The target is L-rhamnose 1-epimerase.

Target sequence: MRRVAQVIGLRPGKAAEYRELHRAVPGPVLDRLRRSHIANYSIHLLGDRLFSYFEYHGEDLAADLALMADDPATQEWWRLTAPCQRPVDEAGPGAWWASGEQVFLME

Starting antibody Fv, numbered sequentially along each chain: VH: QVQLVQSGAEVKKPGASVKVSCKASGYIFAMYHIHWVRQAPGQGLEWMGWIFPASGKTNYAQKVQGRVTMTADTSTSTAYMDLRSLRSDDTAVYYCARELMLGILDVWGQGTTVTVSS VL: DIVMTQTPLSLSVTPGQPASISCKSSQSLVDSNGDNKLYWYLQKPGQPPQLLIYEASYRYSGVPDRFSGSGSGTDFTLKISRVEAEDVGIYYCMQSLDEPFTFGQGTKVEIK

Every structure and binding outcome here is computed rather than measured.

## Mutant 1

VH Y32, in CDR-H1, rests against target A69. What does VH Y32L do to the starting design?

Result: Predicted binding is reduced. No reliable pose emerges; leucine may be unable to fill the ring's place.

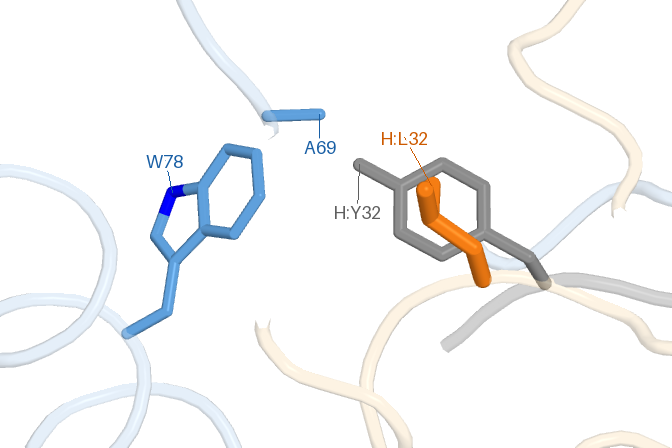
VH Y32L near target A69 and W78, with the old side chain gray, the new one orange and target residues blue. Each close-up shows one of several predicted models, with close polar atoms joined by dashes; the text follows the consensus of the predictions, so the two can differ.

## Mutant 2

VH F52, in CDR-H2, lies against target P87 and W96. What follows when VH F52Y adds a hydroxyl?

Result: Computed binding goes down. The pose is uncertain, but the hydroxyl may fit poorly against these nonpolar rings.

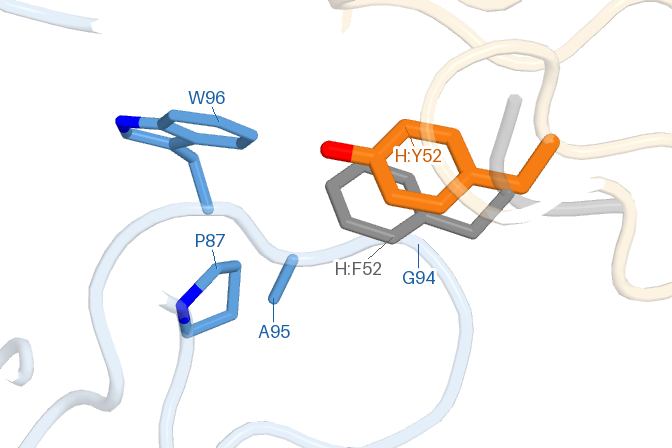
VH F52Y near target P87 and W96.

## Mutant 3

VH Y27 (CDR-H1) grazes target A69, D70 and Q75, while VH E99 (CDR-H3) contacts target G94. How do VH Y27R and E99M fare together?

Result: The pair is predicted to be tolerated, with little change, so the starting design stays. VH R27 gains a salt bridge to target E76 and a backbone hydrogen bond with Q75, but approaches the like-charged R79. VH M99 makes no steady contact. Gains and losses may cancel.

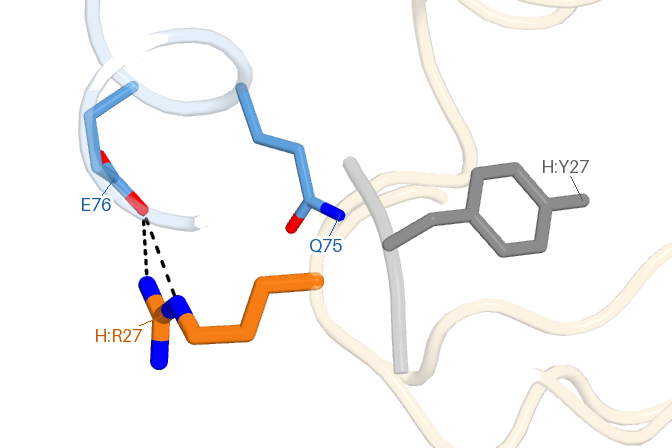
VH Y27R near target Q75 and E76, with the old binder overlaid on the new pose.

## Mutant 4

VH I28, in CDR-H1, sits against Q75 and W78 on a target helix. Does moving its branch point with VH I28L matter?

Result: The replacement is expected to hurt. The complex cannot be modelled confidently; this spot may prefer branching near the backbone.

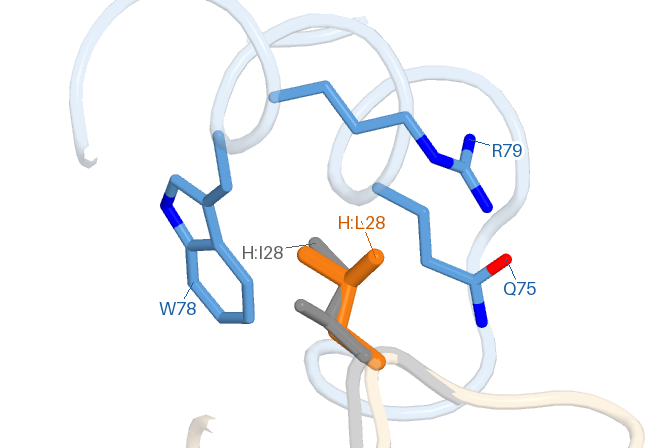
VH I28L near target Q75, W78 and R79.

## Mutant 5

VL N33, in CDR-L1, only brushes target E101 and Q102. What is the effect of VL N33T?

Result: Predicted binding is reduced, and no dependable pose is found. Asparagine's faint contacts do not explain why.

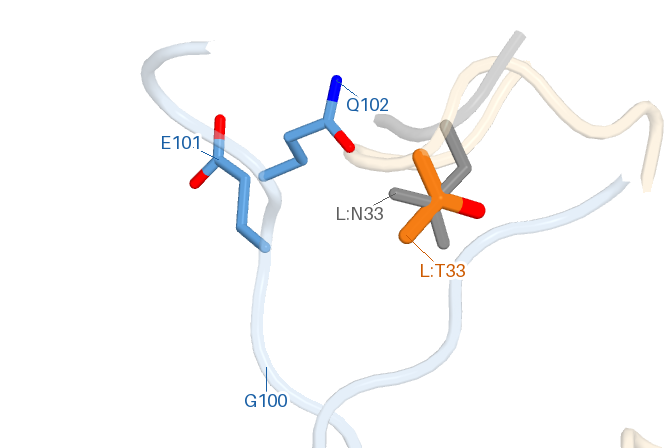
VL N33T near target E101 and Q102.

## Mutant 6

What if VL N33H puts a ring at that same position beside target E101 and Q102?

Result: Histidine is predicted to be damaging and leaves the pose unresolved. Taken with threonine, this suggests that asparagine supports its own loop's shape.

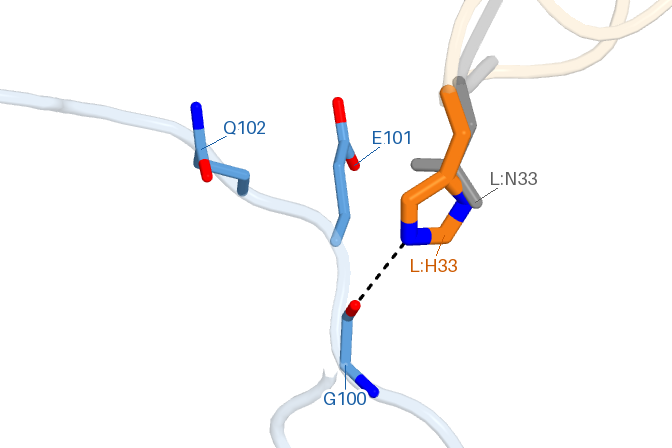
VL N33H near target E101 and Q102.

## Mutant 7

In CDR-H3, VH R98 forms a salt bridge with target D70, and VH E99 touches target G94. What happens when VH R98N and E99V remove both charges?

Result: Computed binding goes down, with no trustworthy pose. Losing the salt bridge may contribute, though neither replacement is tested alone.

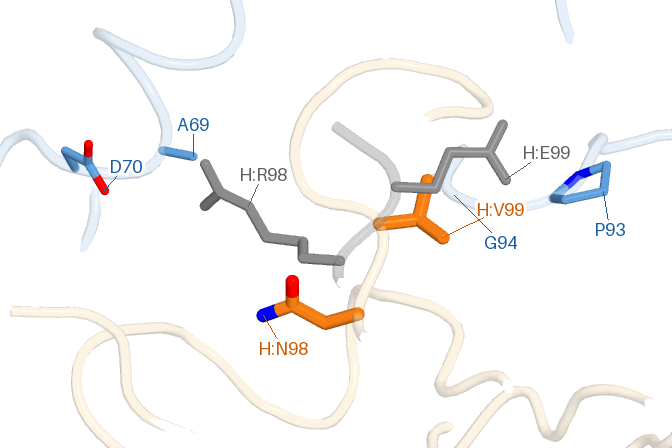
VH R98N and E99V near target D70, P93 and G94.

## Mutant 8

VH M101, in CDR-H3, leans on L65 in a target helix. How does VH M101F compare?

Result: Predicted binding is improved, making this the best design so far. Phenylalanine reaches target L61 as well as L65, and its broad ring probably buries more of this hydrophobic patch.

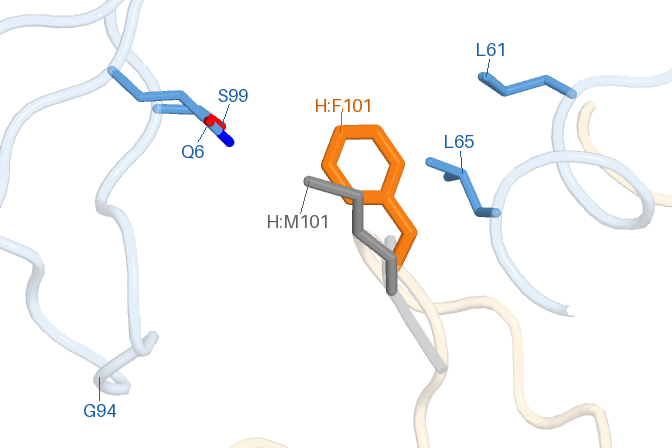
VH M101F near target L61 and L65.

## Mutant 9

VH H33 (CDR-H1) touches target P93 and G94 and hydrogen-bonds to their backbone, while VH F52 contacts target P87 and W96. What comes of adding VH H33G and F52K?

Result: Computed binding goes up, and both replacements are carried forward. VH G33 forms a backbone-to-backbone hydrogen bond with target P93. VH K52 bonds to the backbone of target A91 and lies along G92 and P93. Glycine may make room for this loop while lysine reaches a carbonyl, but the credit cannot be divided.

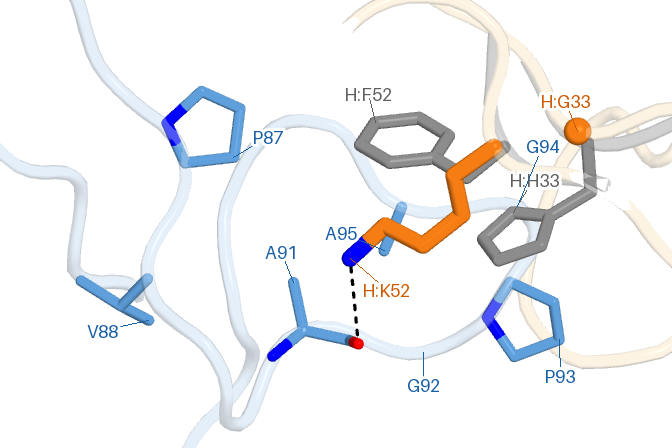
VH H33G and F52K near target A91, G92, P93 and G94.

## Mutant 10

VH W50 (CDR-H2) rests on target P93. Framework residue VL Y54 contacts target D60 and A62 and hydrogen-bonds to the backbone of L61 and A62. What do VH W50F and VL Y54N do?

Result: Together they are expected to hurt. VH F50 still meets target P93, but VL N54 makes only a hydrogen bond to target D60, and VH G33 loses its backbone bond. The smaller side chains may support both patches less well.

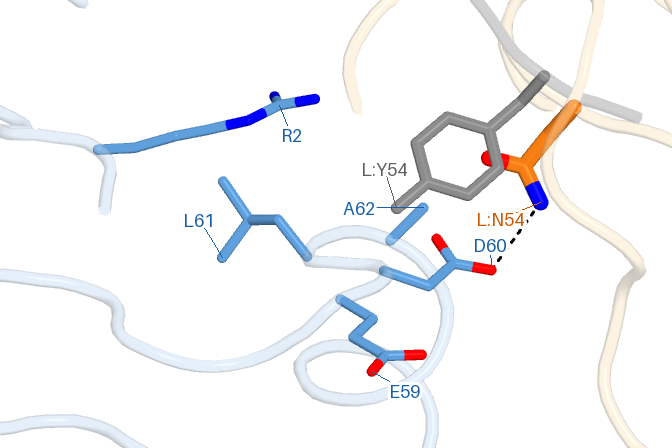
VL Y54N near target D60, L61 and A62.

## Mutant 11

VH G33 bonds through its backbone to target P93. What happens when VH G33N gives it a side chain?

Result: Predicted binding is reduced. Asparagine merely skims target P93 and A95, and VH K52 loses its hold on target A91 to P93. The added bulk probably crowds the loop.

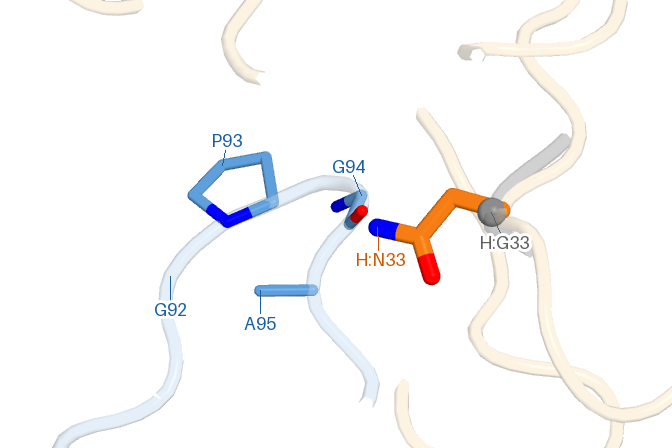
VH G33N near target P93 and A95.

## Mutant 12

VH L100, in CDR-H3, covers target A62, L65 and A66. How does VH L100F fare on this helix?

Result: It is expected to help, and joins the best design so far. The ring covers target L65, A66 and A69, where small alanines plausibly leave room for it. VH K57 and VL Y58 gain hydrogen bonds to the backbone of target D89 and E59, respectively, although some CDR-H1 contacts disappear.

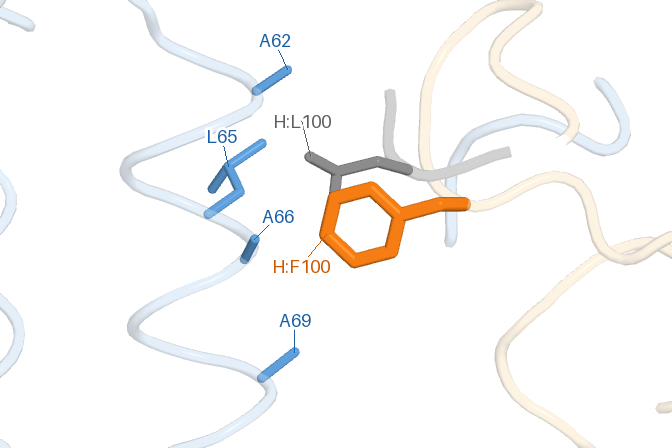
VH L100F near target A62, L65, A66 and A69.

## Mutant 13

VH A30 (CDR-H1) scarcely reaches target W96. VH K52 now lies along target A91 to P93, bonding to the backbone of A91 and G92. What follows from VH A30G and K52N?

Result: Computed binding goes down. VH G30 stays peripheral, VH N52 keeps only the bond to target G92, and VH L102 loses a backbone bond with target G94. Asparagine may be too short to span the loop, though glycine could also contribute.

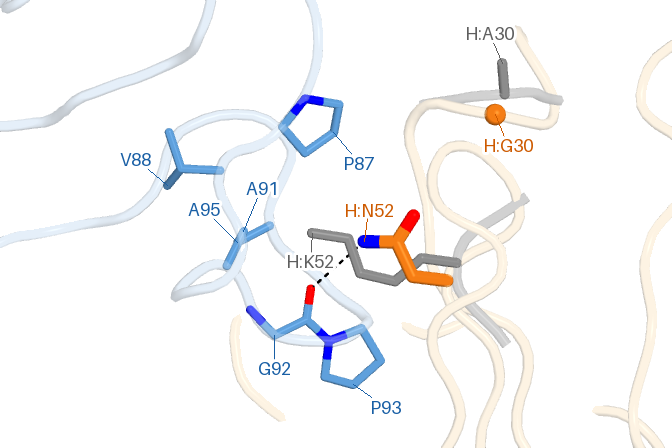
VH A30G and K52N, with target A91, G92 and P93.

## Mutant 14

VH E99 sits against target P93 and G94. What does the larger side chain of VH E99W do?

Result: It is predicted to be damaging. Tryptophan touches the same residues, but the pose shifts: VH G33 bonds to target G94 instead of P93, and VH K57 loses its bond to target D89. The bulk seems to disturb the loop's fit.

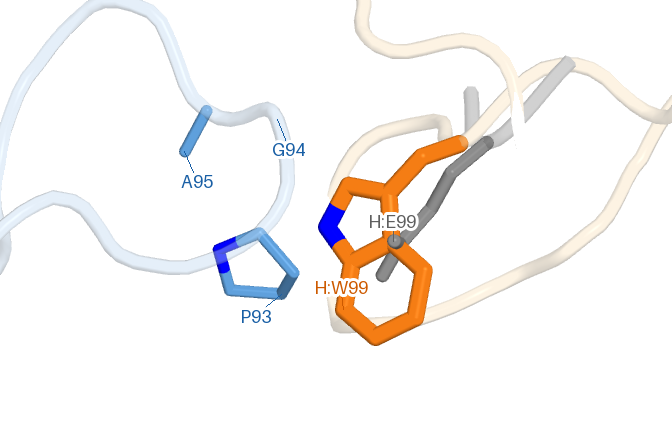
VH E99W near target P93, G94 and A95.

## Mutant 15

VH I28 now contacts target W78 and R79, while VH A30 grazes target W96. How do VH I28V and A30K perform?

Result: Predicted binding is reduced. VH V28 meets target Q75 and W78, and VH K30 rests on target W96. However, VH K57 and VL Y58 lose their bonds to the target backbone, which may outweigh the new packing.

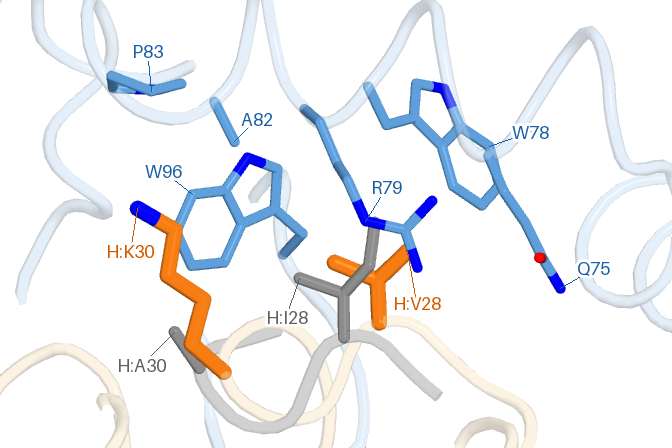
VH I28V and A30K near target Q75, W78, R79 and W96.

## Mutant 16

VH W50 sets its ring against target P93. What is the effect of the aliphatic replacement VH W50I?

Result: Computed binding goes down sharply. Isoleucine still touches target P93, but VH G33 loses its bond there and VH K52 its packing against target G92. VH K57 trades its bond to the backbone of target D89 for a salt bridge. Tryptophan's broad face probably positions the proline for the surrounding contacts.

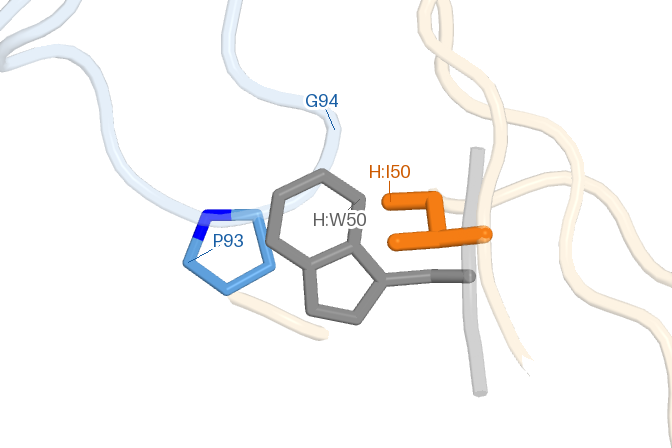
VH W50I near target P93 and G94.

## Mutant 17

VH K52 holds target A91 to P93, and VH F101 covers target L61, A62 and L65. What happens with VH K52L and F101G?

Result: The pair is expected to hurt. VH L52 contacts target P87 instead, VH G101 only brushes target G94, and VH L102 loses its backbone bond. Removing lysine's hydrogen bonds, the ring's hydrophobic cover, or both could account for this.

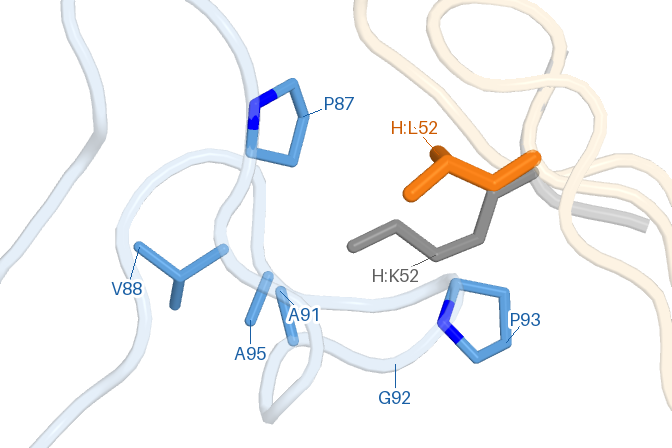
VH K52L near target P87, A91, G92 and P93.

## What the predictions favor

The best design overall is mutant 12, which carries VH H33G, F52K, L100F and M101F. Its predicted binding is greatly improved over the start, and its interface is modelled with confidence.

Final sequence: VH: QVQLVQSGAEVKKPGASVKVSCKASGYIFAMYGIHWVRQAPGQGLEWMGWIKPASGKTNYAQKVQGRVTMTADTSTSTAYMDLRSLRSDDTAVYYCAREFFLGILDVWGQGTTVTVSS VL: DIVMTQTPLSLSVTPGQPASISCKSSQSLVDSNGDNKLYWYLQKPGQPPQLLIYEASYRYSGVPDRFSGSGSGTDFTLKISRVEAEDVGIYYCMQSLDEPFTFGQGTKVEIK

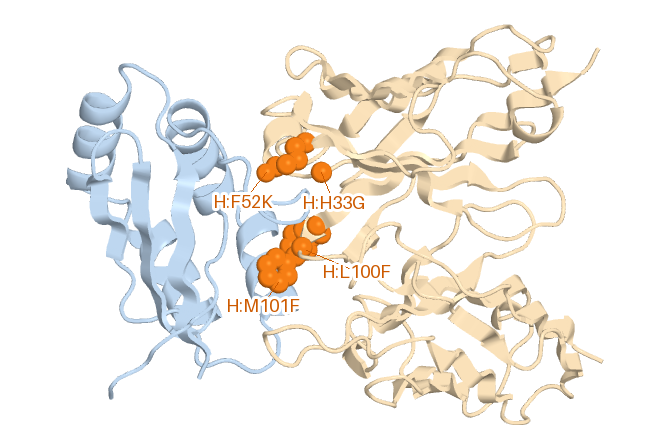
The final complex, with the target pale blue, the binder pale orange and side chains that differ from the start as orange spheres.

On the target helix from L61 to A69, the predictions favor aromatic cover from VH F100 and F101, each an improvement when introduced alone. Nearby, the design retains VL Y54 against target D60 and A62, and a salt bridge from VL D35 to target R2 that no mutant tests.

At the target loop from D89 to G94, they favor a broad ring at VH 50 and hydrogen bonds to the target backbone, with glycine at VH 33 paired with a long donor, lysine, at VH 52. Around target W78 and W96, the design keeps the nonpolar VH I28, M31 and A54.

The predictions argue against shrinking VH W50, adding bulk at VH 33 or 99, and assuming that mild replacements at VH I28 or VL N33 are harmless. They favor preserving the hydrogen bonds to the target loop over gaining an isolated new contact.